# A minibinder for a Leptospira anti-sigma factor antagonist

Our target is an anti-sigma factor antagonist from Leptospira: MSGKERVVISLNYEVLNGDHENLRAFLNSHLEGSPSLVVLDLQEVQVLTSIALGALVAFANRLRSQGTRLETVNVSPKLLEIIKIVSLDQTLGIR

We start from this 93-residue minibinder: SEEELKTALEFVEVMAEAIRLGGIEELSKLVSPLLFAAAAAMIADLLMGGPVTLKDVEINLSFFTKKEQEEIKKDAAESLEKVKELAKKLAAQ

Backbone model:
Amino acid sequence: MSGKERVVISLNYEVLNGDHENLRAFLNSHLEGSPSLVVLDLQEVQVLTSIALGALVAFANRLRSQGTRLETVNVSPKLLEIIKIVSLDQTLGIR
Amino acid sequence: SEEELKTALEFVEVMAEAIRLGGIEELSKLVSPLLFAAAAAMIADLLMGGPVTLKDVEINLSFFTKKEQEEIKKDAAESLEKVKELAKKLAAQ
């Protein structure tokens, strides 16, 4: 019995701007199958709060420590600019 | 503890100042990847003009494991003087 090889996590404002413990649980629930690649899809959002960004970075660090690859796709140009200013583009696996 | 959170907050503030002064590359060599990752979102908020409070530090730490939280706070305390020195060096240029 193998887990999923690839998981796509579609993020929206309801989960990103909601309760921070719920956000953490939502992200971590996608790891139950022990995927080899996780893809964060940001096409539904244009901005992130610092809390939401912090949650994604902590999640990315967890994946890195487990040897799980991370990609983040459909990042708006404005959000990408902020991510690059603080040098998080490699951490989040921006594609 | 509140003292550890205050130290972490000071670290974030000094790191943001060093980044404003153009020191992001030098900071990446002085600060562990875990500490950098933990601080980066709060630093982004500071650079955009927002305040960062002790509560913000607490919430951001809560996304990491308890073991990671202790390592982050320890590393922040141990790195604080180095980052202050970098900020001073950059400000003098």

The site is mostly helical. It offers nonpolar target side chains such as I51, L53, V57, V86 and L88, alongside polar ones such as H20, R24, S50, N61, R64, S87 and T91. All the structures and binding effects here are predicted rather than measured, and they may be mistaken.

We compare each design with the incumbent, the best so far, and carry substitutions forward only when they produce a new incumbent.

## Binder helix 3 and its neighbours

We begin with L34R+A41K+S62F, which puts two positive charges on binder helix 3 and an aromatic ring on helix 4. The starting binder cannot be placed reliably on the target, so we don't know what its residues touch. Predicted affinity falls. The variant has no dependable placement either.

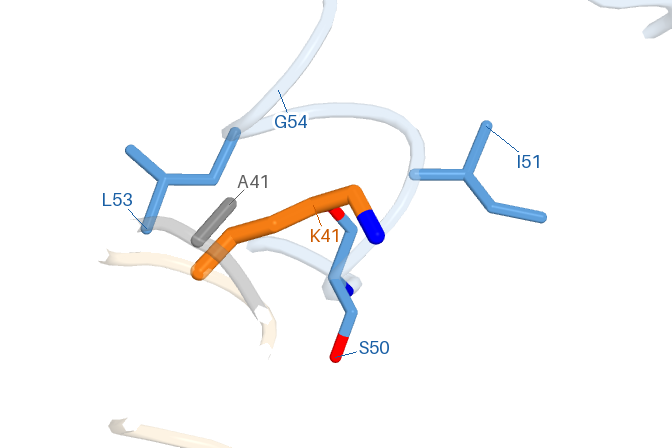
A41K with target S50, I51, L53 and G54; close-ups show the old side chain in gray, the new one in orange and target residues in blue. In every panel, a dashed line is a polar contact in that particular model; a bond that most other predictions lack is treated as absent in the text.

F36V+A40V+A41N trades a ring for valine and enlarges two alanines, all in helix 3. Predicted binding is reduced, and we have no trustworthy contacts to tell us why.

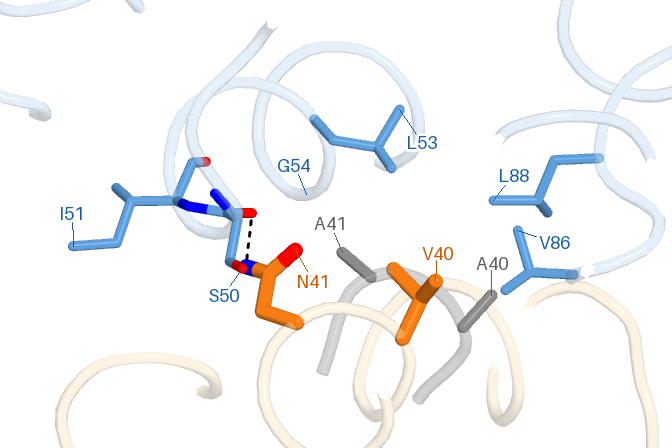
A41N and A40V with target S50, I51, L53, G54, V86 and L88.

In L34N+A41I+F63L, position 34 turns polar, 41 gains a branched hydrophobe, and 63, in helix 4, loses its ring. This lowers predicted affinity, with the binding geometry still unsettled.

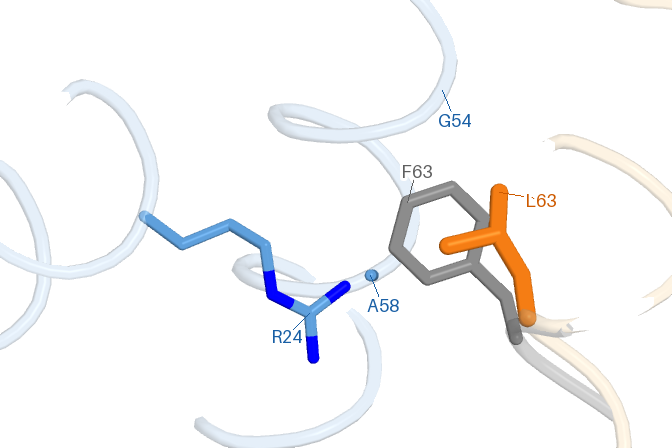
F63L with target R24, G54 and A58, the old binder laid onto the new pose.

Now take A41N alone, which replaces a methyl group with an amide-bearing side chain. Predicted affinity falls. Asparagine may be too large or too polar here, though we lack a reliable structure to check.

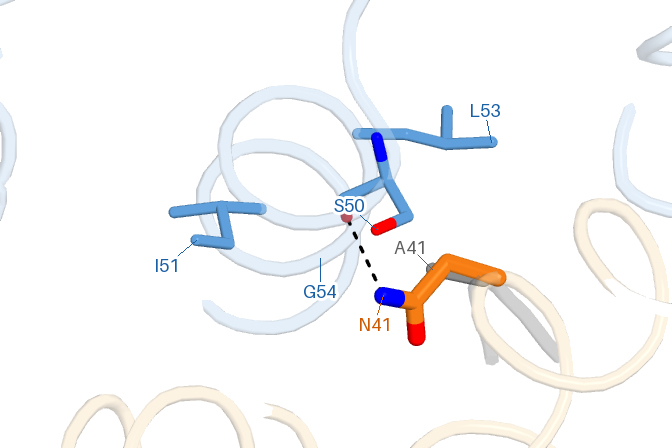
A41N with target S50, I51, L53 and G54.

I24V shortens a helix 2 side chain by one carbon. Predicted binding is essentially unchanged, and the placement remains uncertain.

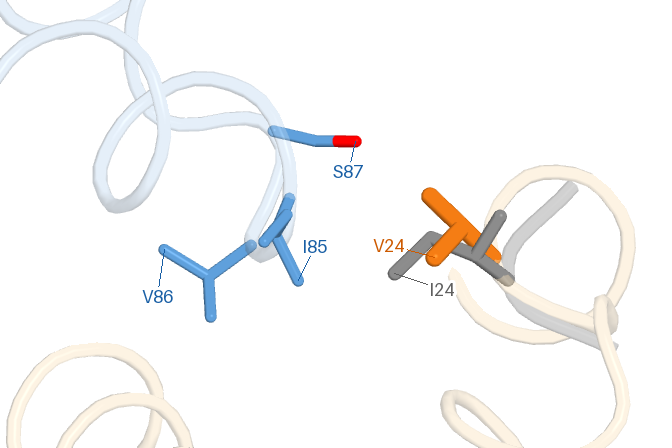
I24V with target I85, V86 and S87.

A40L+L47Y+F63M adds bulk to helix 3 and puts flexible methionine in helix 4. The result is reduced predicted binding, which we cannot assign to any one substitution.

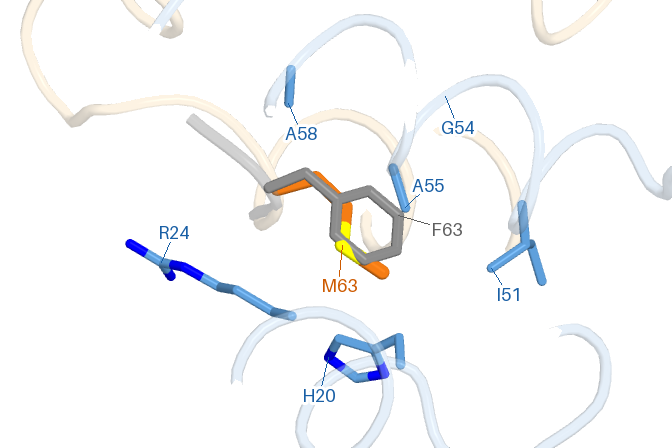
F63M with target H20, R24, I51, G54, A55 and A58.

A37D brings a negative charge to helix 3, replacing an alanine whose contacts are unknown. Predicted affinity rises sharply, and this becomes the incumbent. The binder now has a defined position: its D37 rests against target V57 and T91, hydrogen-bonds to N61 and T91, and forms a salt bridge with R64. The carboxylate probably anchors the helix by engaging polar partners that alanine cannot.

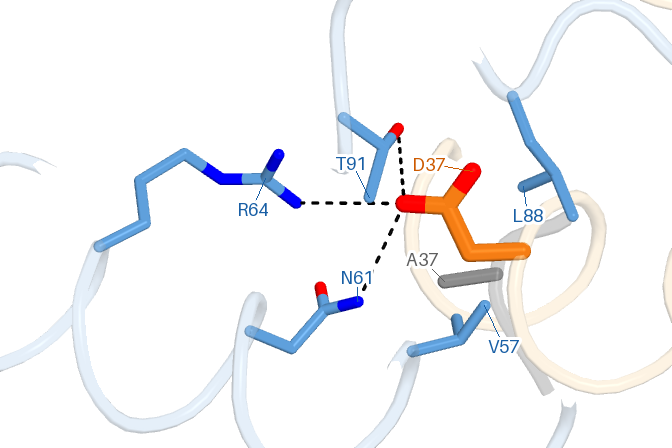
A37D with target V57, N61, R64, L88 and T91.

## Helix 4 at target H20 and I51

Binder I59 lies against target H20 and I51. What does I59P do? Predicted binding is greatly reduced, and the model no longer settles on a placement. Proline lacks a backbone amide hydrogen and may distort helix 4.

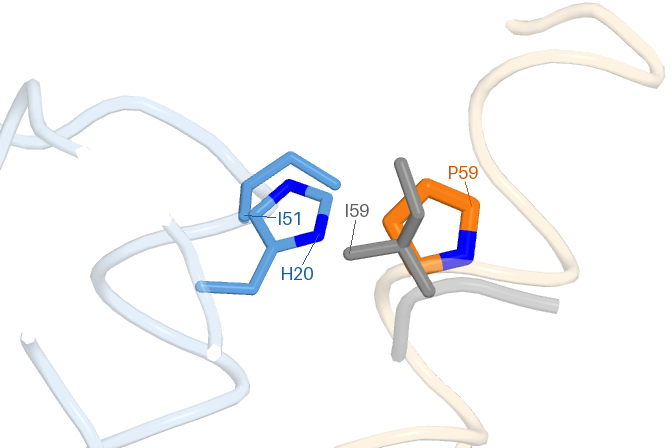
I59P with target H20 and I51.

I59T gives that same contact a smaller, polar side chain. Predicted affinity falls steeply. Threonine still reaches target H20 and I51, and binder F36 gains contact with target V86, so the pairings alone don't explain the loss. Position 59 plausibly needs a nonpolar surface.

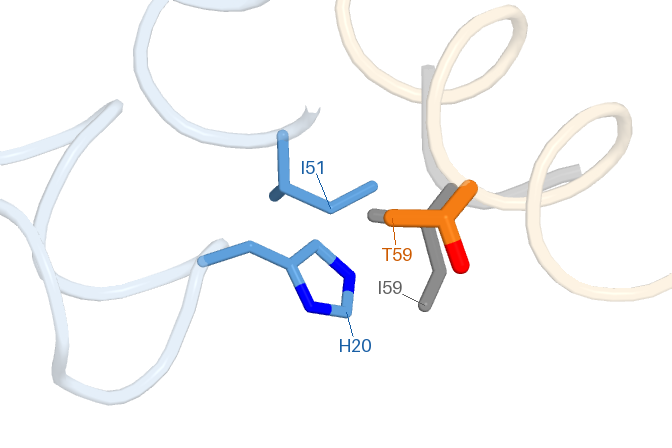
I59T with target H20 and I51.

## Around target V86, S87 and A58

S28K lengthens a helix 2 serine that has no consistent partner on the target. Predicted binding is improved, so we keep K28 alongside D37. The lysine hydrogen-bonds to target S87, while binder F36 picks up target V86. Lysine's length probably spans a gap that serine cannot.

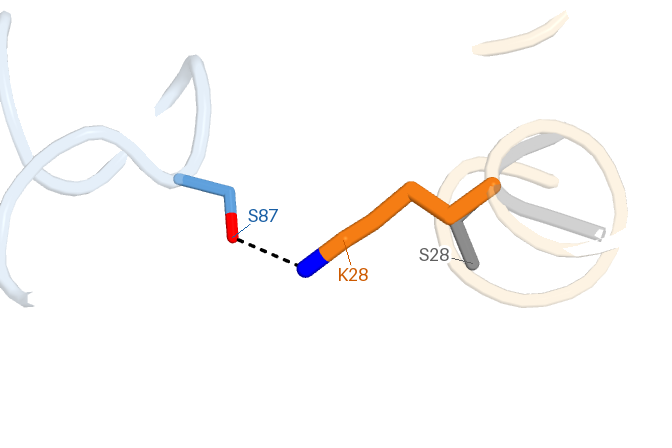
S28K with target S87.

F36V+I43L+M48L changes three helix 3 residues: F36 touches target V86 and S87, I43 touches V86, and M48 touches I82. We see a large fall in predicted affinity. The placement becomes unreliable, perhaps because several hydrophobic contacts are reshaped at once.

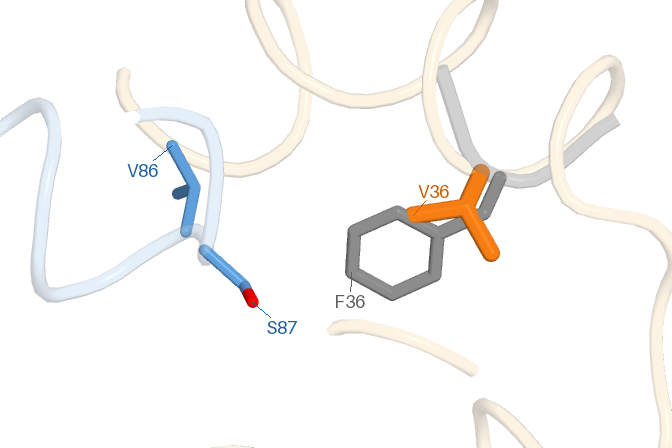
F36V with target V86 and S87.

F64Y adds a hydroxyl to a binder loop residue that leans on target A58. Predicted binding stays about level, so the incumbent stands. Tyrosine keeps that contact, and binder F63 also meets A58; the hydroxyl seems to add little.

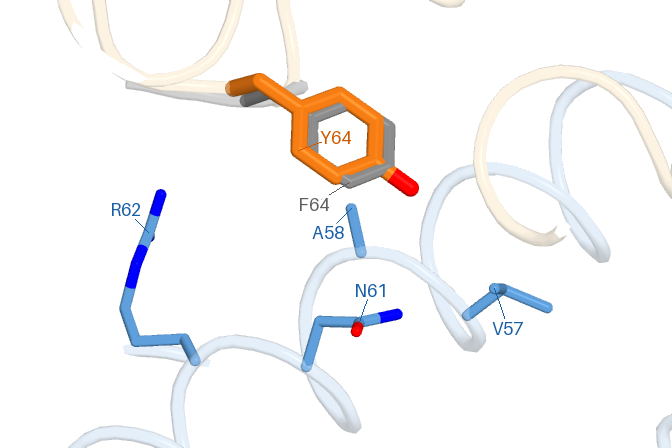
F64Y with target V57, A58, N61 and R62.

Binder A40 sits against target V86 and L88, and A40W swaps its methyl for an indole-bearing side chain. Predicted binding is strongly reduced. No clear binding geometry survives, suggesting there is too little room for tryptophan.

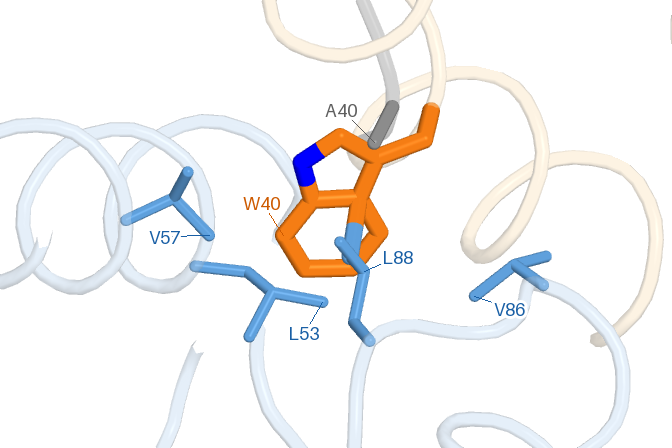
A40W with target L53, V57, V86 and L88.

Consider A41P+I43A+F64Y. Beforehand, binder A41 touches target S50 and L53, I43 touches V86, and F64 touches A58. Predicted affinity rises, and all three substitutions enter the incumbent.

P41 now nestles against target L53, G54, V57 and L88. Binder Y64 holds target A58, joined by binder F63, while A43 has no lasting contact and binder L34 loses target N61. Proline's compact, nonpolar ring may fit this patch well enough to offset its usual cost in a helix. F64Y was neutral alone, but we cannot separate the contributions within this combination.

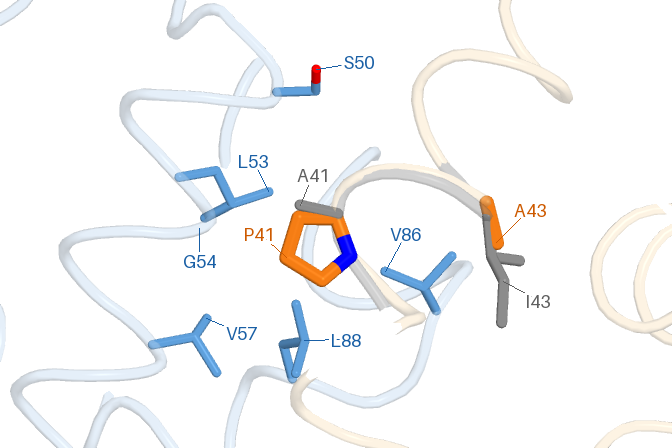
A41P and I43A with target S50, L53, G54, V57, V86 and L88.

F36V, by itself, removes the ring that meets target V86 and S87. Predicted affinity hardly moves, and we retain F36. Valine makes no persistent contact. Binder I19 takes over from I24 at target V86, and binder P41 loses target V57. The ring appears dispensable here, so F36V alone may not explain the earlier loss with I43L+M48L.

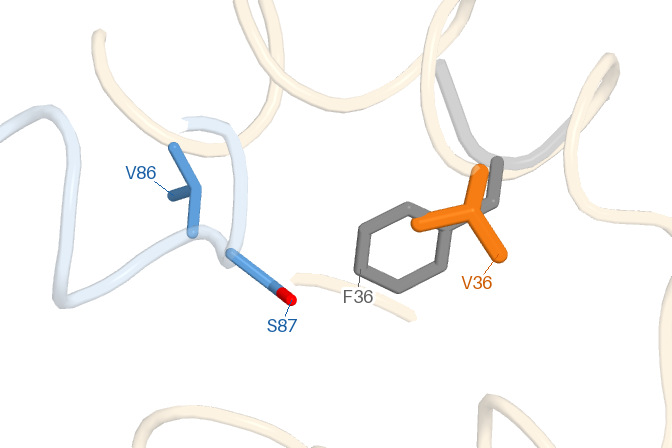
F36V with target V86 and S87.

## Along the target from S50 to S65

E68R reverses the charge of a helix 5 residue with no regular target contact. Predicted binding is about the same, and the incumbent stays. The arginine only grazes target N61, R62 and S65, probably too lightly for its charge to matter.

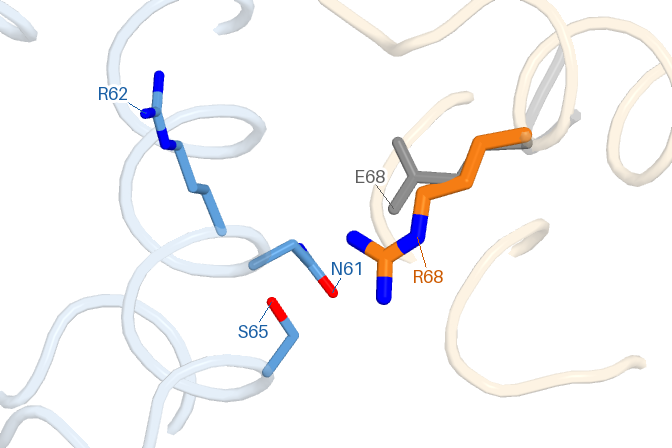
E68R with target N61, R62 and S65.

In I24V+I59V+N60H, the original I24 touches target V86, I59 touches H20 and I51, and N60 skims S50, I51 and G54. There is no appreciable change in predicted affinity, and none is kept. V24 just brushes target S87, H60 settles against target S50 and I51, and binder P41 loses target V57. V59 retains both partners. Because valine resembles threonine in shape, this supports a nonpolar preference at 59, although the accompanying substitutions could mask a cost.

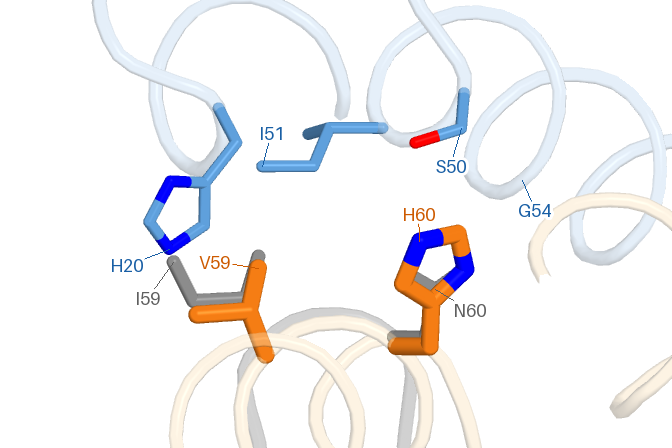
I59V and N60H with target H20, S50, I51 and G54.

With A40Y+D56L+S62R, we replace the alanine against target V86 and L88, an aspartate that scarcely reaches target I51, and a serine whose backbone hydrogen-bonds to target R24. Predicted affinity falls a long way, and the binder's position becomes uncertain. Crowding by tyrosine would fit what we saw with A40W, but the other two substitutions may contribute.

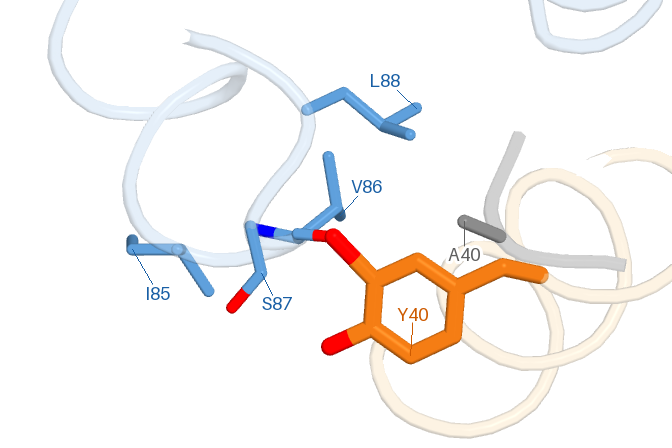
A40Y with target I85, V86, S87 and L88.

## The interface as a whole

The best design carries S28K+A37D+A41P+I43A+F64Y. Its interface is modelled with confidence, and its predicted binding is greatly improved over the start.

Here is its sequence: SEEELKTALEFVEVMAEAIRLGGIEELKKLVSPLLFDAAAPMAADLLMGGPVTLKDVEINLSFYTKKEQEEIKKDAAESLEKVKELAKKLAAQ

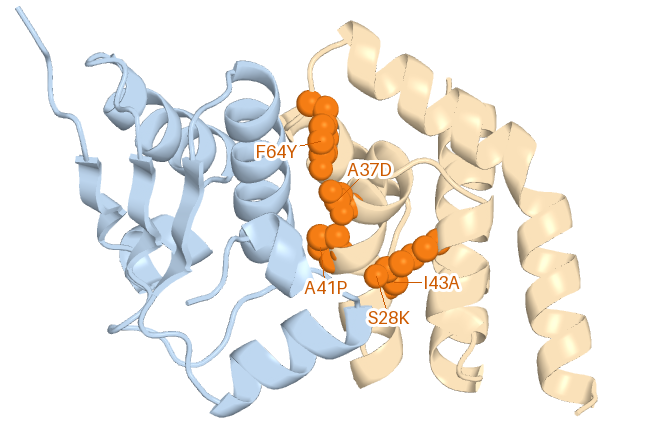
The whole final complex, with the target in pale blue, the binder in pale orange and side chains that differ from the start as orange spheres.

So what does this target want? The predictions favor two polar anchors on the binder. The larger gain comes from aspartate at 37, hydrogen-bonded to target N61 and T91; its salt bridge to R64 is not seen in the final model. The other anchor is lysine at 28, reaching target S87.

They also favor compact, nonpolar residues along binder helix 3: alanines at 40 and 44 against target V86, and proline at 41 against L53, G54, V57 and L88, though proline's support comes only from a combination. Helix 4 does best with a branched hydrophobe at 59, facing target H20 and I51. Binder F63 covers target H20, I51, G54, A55 and A58, while binder D45 and the S62 backbone hydrogen-bond to target S50 and R24, respectively; none of these three is tested alone.

Binder positions 24, 36, 64 and 68 tolerate the single substitutions tried. The predictions argue against bulky rings at 40, asparagine at 41, and proline or threonine at 59.